# Nanobody substitutions against a Lin0512 family protein

The target was a Lin0512 family protein from Bacillota.

Target sequence: MGVKFIKRYIIEFGLGMDFHGQDVNKAAHKAVLDAISKSCLCGLKEILGIKDMNKDIVVNVILSTTQPEKIDKEKIKTYLPVGEVKVQSVSGGLNVPGIFIPEFGDSDNSIEVAIACIEVYIK

Starting nanobody, numbered sequentially along the chain: DVQLVESGGGVVQPGGSLRLSCVASGYRSHFAYQGWYRQAPGKEREKVAHILARGSTFYADSAKGRFTISRDESKNTVYLQMNSLRPEDTAAYYCRAVDKDDAELYWGQGTLVTVSS

This is the structural model for those sequences.
Amino acid sequence: MGVKFIKRYIIEFGLGMDFHGQDVNKAAHKAVLDAISKSCLCGLKEILGIKDMNKDIVVNVILSTTQPEKIDKEKIKTYLPVGEVKVQSVSGGLNVPGIFIPEFGDSDNSIEVAIACIEVYIK
Amino acid sequence: DVQLVESGGGVVQPGGSLRLSCVASGYRSHFAYQGWYRQAPGKEREKVAHILARGSTFYADSAKGRFTISRDESKNTVYLQMNSLRPEDTAAYYCRAVDKDDAELYWGQGTLVTVSS
Repeated sequence: MGVKFIKRYIIEFGLGMDFHGQDVNKAAHKAVLDAISKSCLCGLKEILGIKDMNKDIVVNVILSTTQPEKIDKEKIKTYLPVGEVKVQSVSGGLNVPGIFIPEFGDSDNSIEVAIACIEVYIK
Repeated sequence: DVQLVESGGGVVQPGGSLRLSCVASGYRSHFAYQGWYRQAPGKEREKVAHILARGSTFYADSAKGRFTISRDESKNTVYLQMNSLRPEDTAAYYCRAVDKDDAELYWGQGTLVTVSS
């Protein structure tokens, strides 16, 4: 059998916020981990016959952040538990005026919000 | 801070079994996933198995069919049941957890497994 077949098995979204420090990478890390925590891959082995998760699965991570050029893509890859991981960051995300709470160490009232989209493809 | 404490290692004959435990102590955390790694003398640390927050499990080729990862959330404990052990399974076994709330990667101190005649 020489034909490769790629299907998107799952798409998951995650939300990450950094209330203190306004750190786009911290928001992105939390967004990725939020998406992973929602993922269910239980059908891959038993229904779809996947034998080698690291060779048979492509994991595409799309990060929407206010400062995509600052994202450490190699660090993001370290959070993904399986698969051939690809990371891209795009302009988006959100800066939201929050409530300034000095007791939490705020330097301003800005909240950094990132969105992660994790697509799992089967080769 | 979360601390991971492994137990259950020891010396066992080829073909034997061991059950490793990893207790997460300290404040309760929400892990995106948890897993087991091992490092044999002179080798790089390698993944053995992991379990996602929603229960999906994954195994390295070397572990498939012989090892089983499971989780008891009430005890905040992750297990690795190792059956049909071979001399090449001799290694220090480390628990790992990835906390989604603080985005931190945690490692245990390791438990030694020796498989020898």

Every structure and outcome described here was computed, and none came from an experiment.

## Step 1: p.Val98Leu

The CDR3 substitution p.Val98Leu was predicted to diminish binding sharply. Valine had rested against target Leu33 and Tyr79, both on helices, but the leucine variant could not be placed with confidence. Leucine is also hydrophobic, so its extra reach may have fitted poorly in these surroundings. The starting design remained the incumbent.

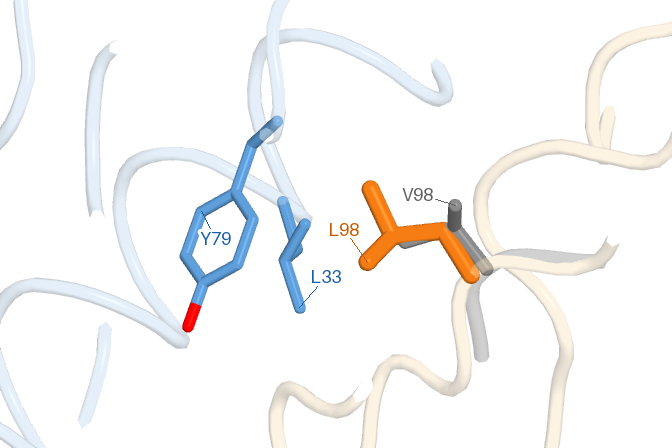
The p.Val98Leu substitution beside target Leu33 and Tyr79, with the old side chain gray, the new one orange and target residues blue. Here and below, any dashes link polar atoms that lie close in one sampled model; the text counts only contacts that most of the models share.

## Step 2: p.Tyr33Asn, p.Val98Phe and p.Ala103Met

Combining p.Tyr33Asn, p.Val98Phe and p.Ala103Met was predicted to diminish binding greatly. In CDR1, Tyr33 had lain against target Tyr79 and Pro81 and hydrogen-bonded to the Tyr79 backbone. Asparagine removed that ring, while CDR3 gained bulk at Val98 and at Ala103, whose backbone had also bonded to target Tyr79. No reliable complex emerged, and all three were dropped.

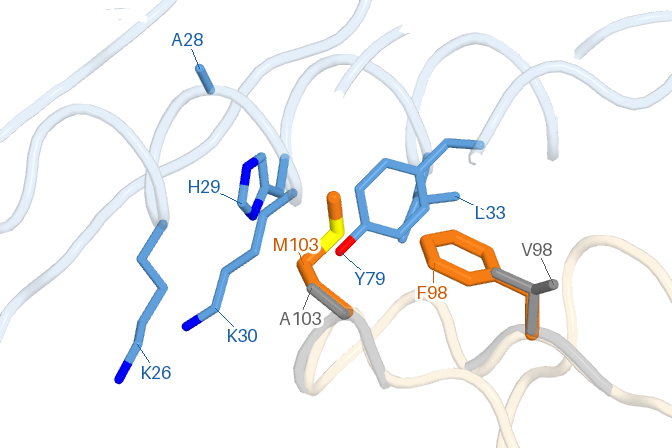
The p.Ala103Met and p.Val98Phe substitutions, overlaid on the earlier pose near target His29, Leu33 and Tyr79.

## Step 3: p.Ala32Asn and p.Ala53Glu

A steep drop in predicted binding followed p.Ala32Asn with p.Ala53Glu. Ala32 in CDR1 had touched target Leu33, and Ala53 in CDR2 had touched Ser37 on the same helix. Larger polar groups can be costly to bury, but the variant's position was too uncertain to check this. Both alanines stayed.

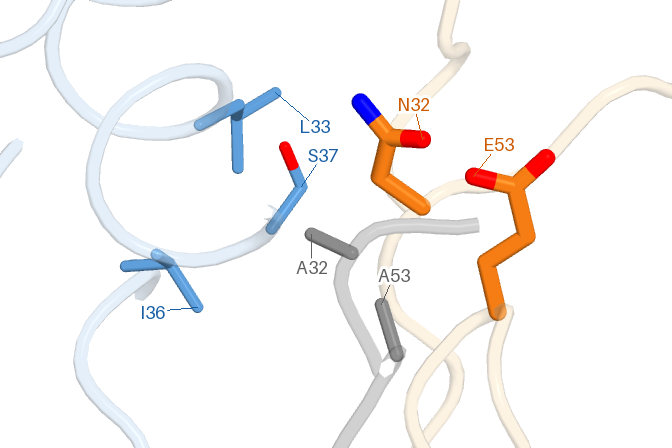
The p.Ala32Asn and p.Ala53Glu substitutions with target Leu33, Ile36 and Ser37.

## Step 4: p.Tyr33Gly, p.Phe58Trp and p.Leu105Tyr

Together, p.Tyr33Gly, p.Phe58Trp and p.Leu105Tyr were predicted to diminish binding severely. Glycine left no side chain to cover target Tyr79 and Pro81. The other substitutions enlarged Phe58 in CDR2, which had met target Leu41, Met53 and Val82, and Leu105 in CDR3, which had met target Tyr79. No dependable pose was found, and the incumbent stood.

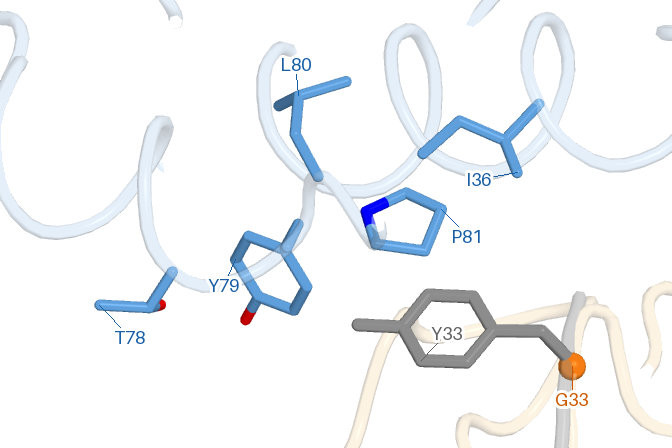
The p.Tyr33Gly substitution, superimposed on the earlier pose near target Tyr79 and Pro81.

## Step 5: p.Ala32His, p.Tyr33Ile and p.Phe58Tyr

The set p.Ala32His, p.Tyr33Ile and p.Phe58Tyr was predicted to diminish binding by a wide margin. Histidine added bulk beside target Leu33, isoleucine could not supply a side-chain hydrogen bond to target Tyr79, and tyrosine brought a hydroxyl to a largely nonpolar patch. Any of these might explain the uncertain docking, and none was retained.

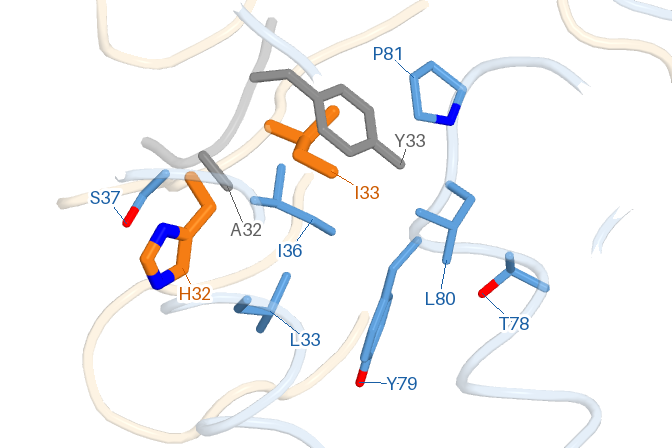
The p.Tyr33Ile and p.Ala32His substitutions near target Leu33, Tyr79 and Pro81.

## Step 6: p.Asp99Gln

On its own, p.Asp99Gln was predicted to diminish binding heavily. This CDR3 aspartate had only grazed target Leu33, so its contacts did not explain why the glutamine variant lacked a credible pose. It may have helped shape the loop, and it was kept.

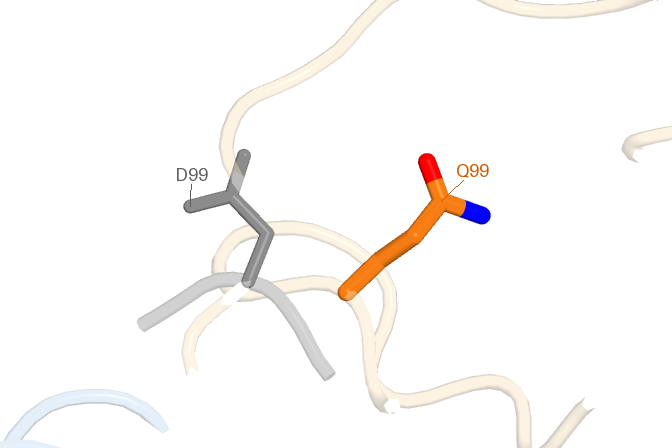
The p.Asp99Gln substitution, with no target residue close enough to be drawn.

## Step 7: p.Tyr33Lys

Predicted binding fell steeply with p.Tyr33Lys alone. A flexible, charged chain replaced the ring that had covered target Tyr79 and Pro81, and the nanobody no longer docked convincingly. This isolated change suggested that a hydrogen-bond donor was not enough without a broad, flat surface. The incumbent kept tyrosine.

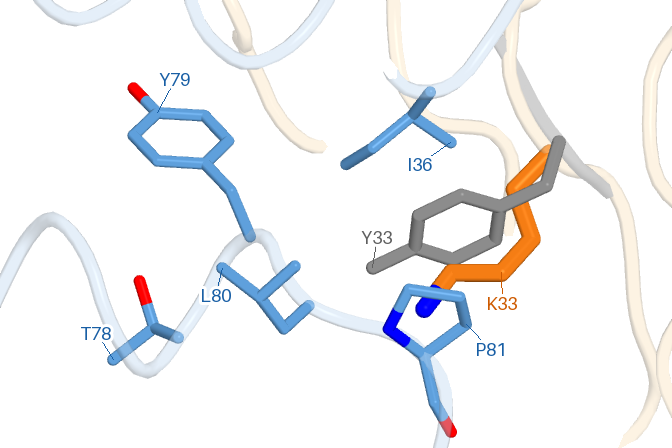
The p.Tyr33Lys substitution, laid onto the earlier pose beside target Tyr79 and Pro81.

## Step 8: p.Ala53Lys

The single substitution p.Ala53Lys was also predicted to diminish binding greatly. Alanine's methyl group had sat against target Ser37, and the lysine variant had no trustworthy placement. The long, charged side chain may have been hard to accommodate in this version of CDR2, so the incumbent was unchanged.

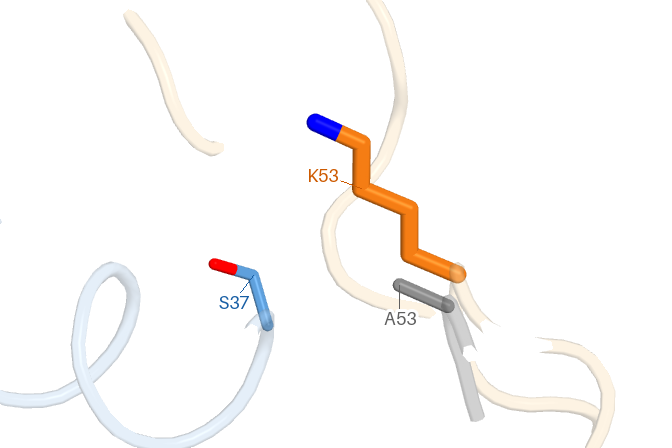
The p.Ala53Lys substitution beside target Ser37.

## Step 9: p.Tyr33Phe and p.Ala103Leu

Pairing p.Tyr33Phe with p.Ala103Leu was predicted to diminish binding drastically. Phenylalanine kept the ring but lacked the hydroxyl for bonding to the target Tyr79 backbone. Leucine added bulk where the nanobody's own backbone approached that residue. With no reliable pose to separate the two effects, both were discarded.

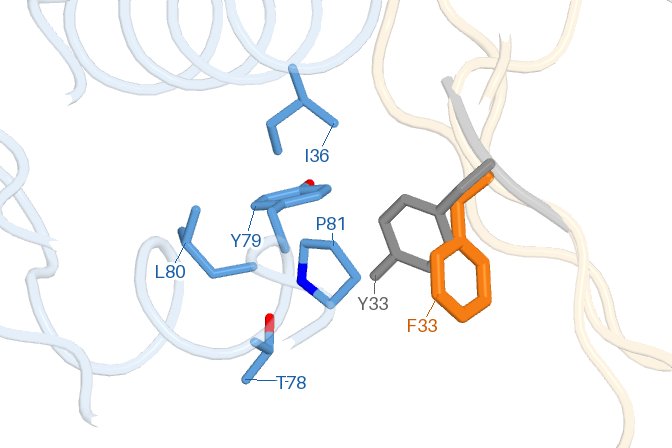
The p.Tyr33Phe substitution, overlaid on the earlier pose near target Tyr79 and Pro81.

## Step 10: p.Leu52Phe and p.Tyr59Asp

The CDR2 pair p.Leu52Phe and p.Tyr59Asp was predicted to boost binding. Leu52 had touched target Leu41 and Pro81, and phenylalanine also reached Ile36, plausibly filling the hydrophobic space between helix and loops more fully. Tyr59 had made no consistent contact, whereas aspartate formed a salt bridge with target Lys45.

Elsewhere, nanobody Lys47 settled against target Pro81 and nanobody Arg96 bonded to the target Thr78 backbone. Nanobody Lys64 lost its hydrogen bond to target Lys51, and nanobody Lys100 its salt bridge with target Asp34. Neither substitution could take sole credit, and both entered the new incumbent.

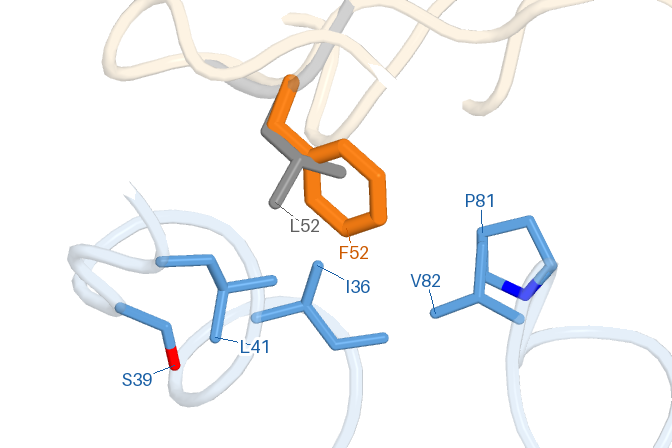
The p.Leu52Phe substitution among target Ile36, Leu41, Pro81 and Val82.

## Step 11: p.Tyr33Trp, p.Ala53Lys and p.Val98Leu

Adding p.Tyr33Trp, p.Ala53Lys and p.Val98Leu was predicted to boost binding further. Tryptophan, a larger ring with its own donor, preserved the contacts with target Tyr79 and Pro81 and the backbone hydrogen bond. Lys53 still met target Ser37, and Leu98 still met target Leu33 and Tyr79. Nanobody Leu105 gained contact with target Thr78, while nanobody Ala32, Arg96 and Asp102 lost interactions.

Both p.Ala53Lys and p.Val98Leu had fared badly alone in the starting design, so their effects apparently depended on the surrounding residues. The contacts did not reveal why. All three were carried forward.

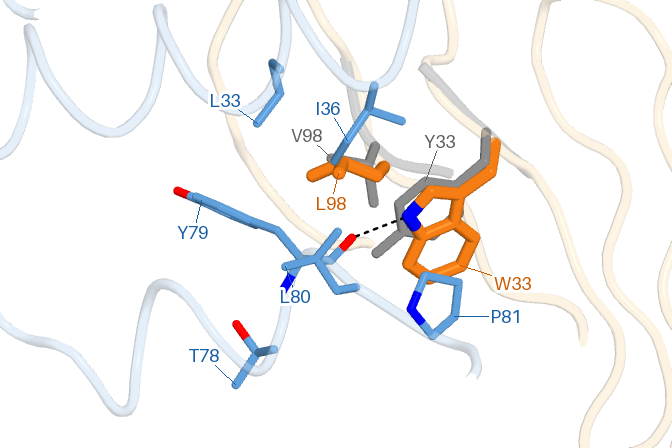
The p.Tyr33Trp and p.Val98Leu substitutions near target Leu33, Tyr79 and Pro81.

## Step 12: p.Ser56Thr and p.Leu98Tyr

Introducing p.Ser56Thr and p.Leu98Tyr was predicted to diminish binding sharply. Ser56 in CDR2 had hydrogen-bonded to the backbone of target Leu41 and Cys42, where threonine's extra methyl might interfere. Tyrosine may have been too large for leucine's place between target Leu33 and Tyr79. The complex could not be modelled confidently, and neither was kept.

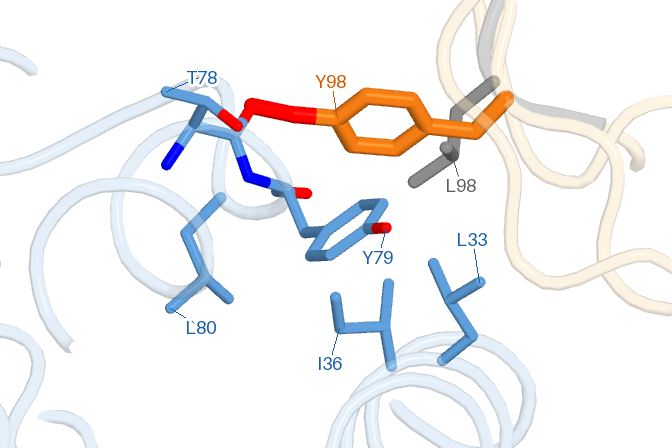
The p.Leu98Tyr substitution near target Leu33, Ile36 and Tyr79.

## Step 13: p.Phe52Met and p.Asp99Trp

The combination of p.Phe52Met and p.Asp99Trp was predicted to diminish binding. Phenylalanine had fitted against target Ile36, Leu41 and Pro81, but methionine only brushed Ile36 and Pro81. Nanobody Lys53 and Arg54 also lost packing against target Ser37 and Lys38, while Trp99, like aspartate, scarcely reached target Leu33. A looser CDR2 was a plausible cause, though not an isolated one, and the incumbent stood.

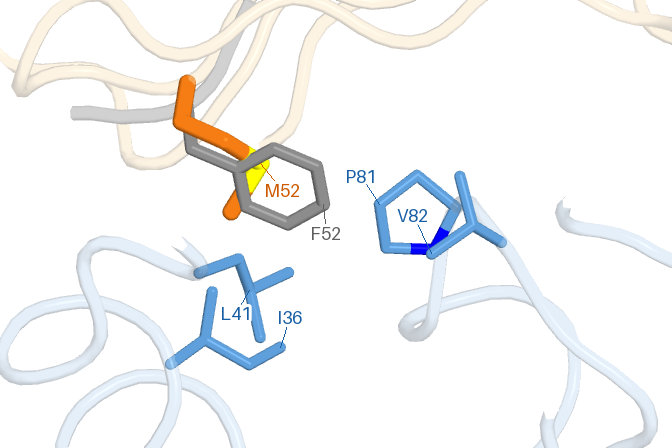
The p.Phe52Met substitution with target Ile36, Leu41, Pro81 and Val82.

## Step 14: p.Lys100Leu

By itself, p.Lys100Leu in CDR3 was predicted to boost binding. Both residues lay against target Leu33 and Ser37. Lysine had already lost its salt bridge with target Asp34, so leucine probably offered a better nonpolar fit without an unpaired charge.

Nanobody Arg54 gained contact with target Cys40, and nanobody Thr57 formed hydrogen bonds with target Lys45, replacing the salt bridge from nanobody Asp59. This variant became the incumbent.

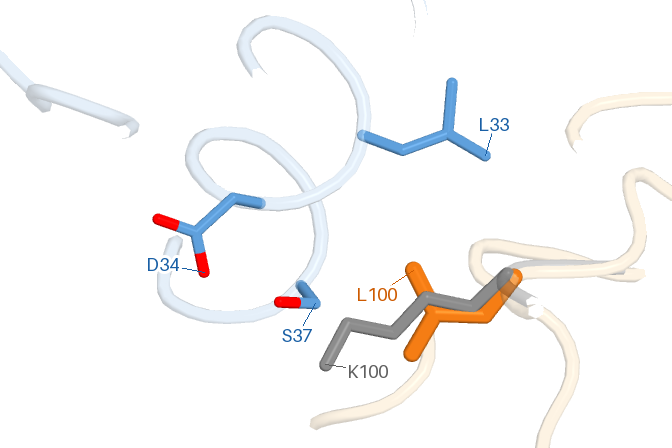
The p.Lys100Leu substitution beside target Leu33, Asp34 and Ser37.

## Step 15: p.Phe52Leu, p.Arg54Ala and p.Leu100Ile

Predicted binding was diminished by p.Phe52Leu, p.Arg54Ala and p.Leu100Ile together. Leucine made only glancing contacts where phenylalanine had sat firmly. Arg54 had run along target Lys38, Ser39 and Cys40 and bonded to the Lys38 backbone, while alanine touched only Cys40. Isoleucine, which branches closer to the backbone than leucine, hardly met target Leu33 and Ser37.

The salt bridge between nanobody Asp59 and target Lys45 returned, but evidently did not offset the looser packing. The set was dropped.

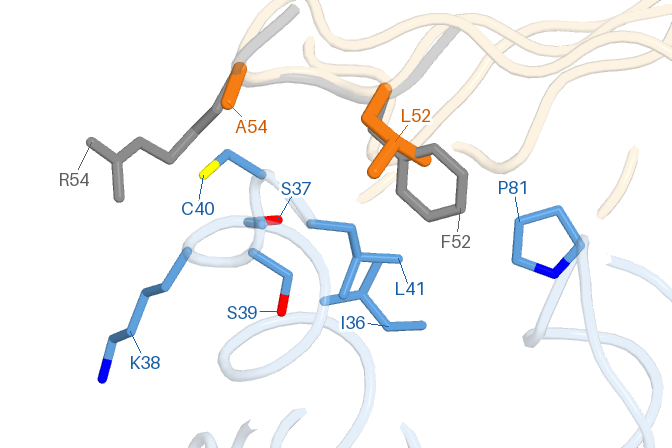
The p.Phe52Leu and p.Arg54Ala substitutions near target Ile36, Lys38, Cys40, Leu41 and Pro81.

## Step 16: p.Arg54His, p.Phe58Leu and p.Leu98Ser

With p.Arg54His, p.Phe58Leu and p.Leu98Ser, predicted binding was essentially unchanged. Histidine still touched target Lys38 but hydrogen-bonded to the Ser37 backbone instead. Leu58 kept target Met53 and Val82, trading Leu41 and Leu44 for Lys45. Ser98 retained target Leu33 but not Tyr79.

New contacts from nanobody Ala32, Trp33 and Ser56, to target Leu33, Ile36 and Cys42 respectively, may have compensated for the smaller side chains. The incumbent was retained.

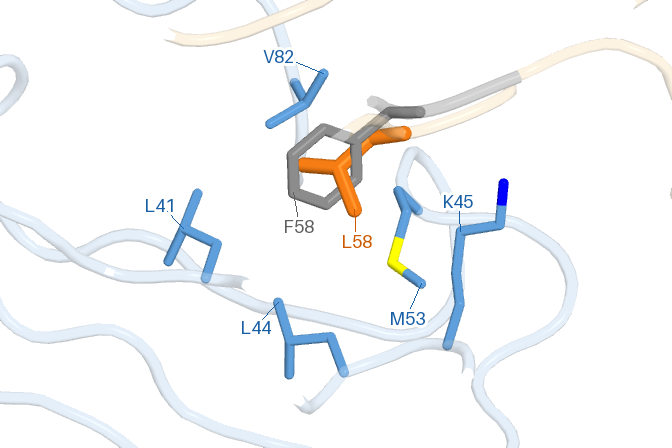
The p.Phe58Leu substitution among target Leu41, Leu44, Lys45, Met53 and Val82.

## Step 17: p.Ala32Ile and p.Ala103Met

Making p.Ala32Ile and p.Ala103Met together was predicted to diminish binding greatly. Ala32 had only skimmed target Ile36, whereas isoleucine pressed against Leu33. Methionine met target His29, losing alanine's contact with Leu33 and its backbone hydrogen bond to Tyr79. The nanobody shifted and its Leu100 left target Ser37, suggesting that the added bulk had displaced it. Neither substitution was kept.

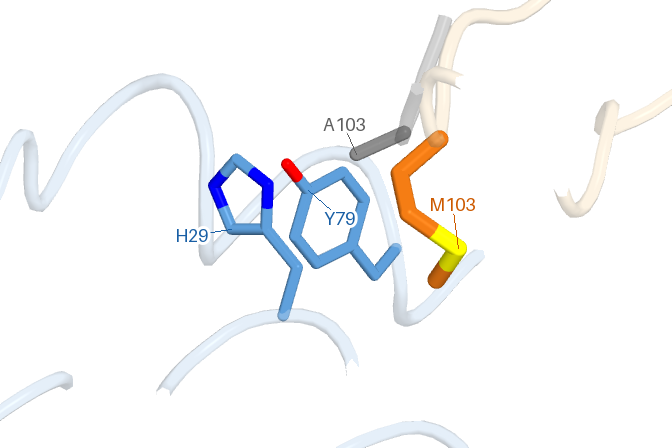
The p.Ala103Met substitution near target His29 and Tyr79, with the old nanobody laid onto the new pose.

## The resulting design

The best design was the incumbent from step 14, carrying p.Tyr33Trp, p.Leu52Phe, p.Ala53Lys, p.Tyr59Asp, p.Val98Leu and p.Lys100Leu. It was predicted to bind far better than the starting nanobody, although its interface was modelled with only moderate confidence.

Final sequence: DVQLVESGGGVVQPGGSLRLSCVASGYRSHFAWQGWYRQAPGKEREKVAHIFKRGSTFDADSAKGRFTISRDESKNTVYLQMNSLRPEDTAAYYCRALDLDDAELYWGQGTLVTVSS

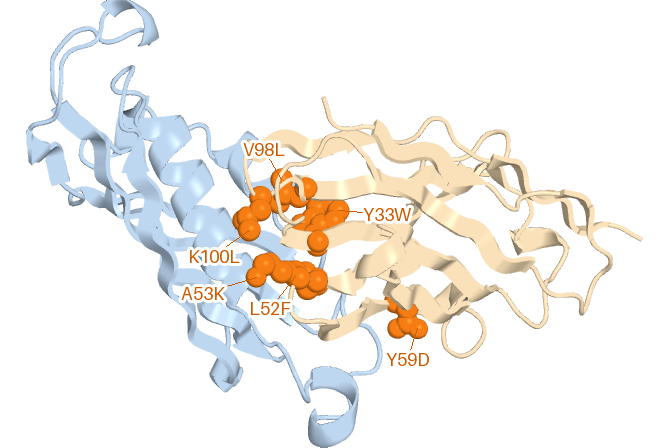
The whole final complex, with the target pale blue, the nanobody pale orange and side chains that differ from the start as orange spheres.

## What the predictions favored

The predictions favored hydrophobic coverage of target Leu33, Ile36, Leu41, Tyr79 and Pro81, supported by hydrogen bonds to exposed backbone. Nanobody position 33 appeared to need an aromatic ring with a donor, tryptophan or tyrosine, for target Tyr79 and Pro81. Phenylalanine at nanobody position 52 filled its site better than leucine or methionine. Leucine at position 100, against target Leu33 and Ser37, was the only improvement isolated to one substitution.

Nanobody Phe58 and Leu98 covered further nonpolar surface, though smaller residues were tolerated there in one combination, alongside histidine in place of Arg54. Polar support came from nanobody Arg54 to the target Lys38 backbone, Thr57 to target Lys45, Lys47 to target Asn54 and Pro81, and Glu104 to target Lys75.

The patterns to avoid were nonaromatic residues at nanobody position 33, aromatics at 98, anything larger than alanine at 32 or 103, and replacement of Asp99, although most of that evidence came from combined substitutions. Leu98 and Lys53 were favored only in company, so the predictions supported judging each side chain together with its neighbors.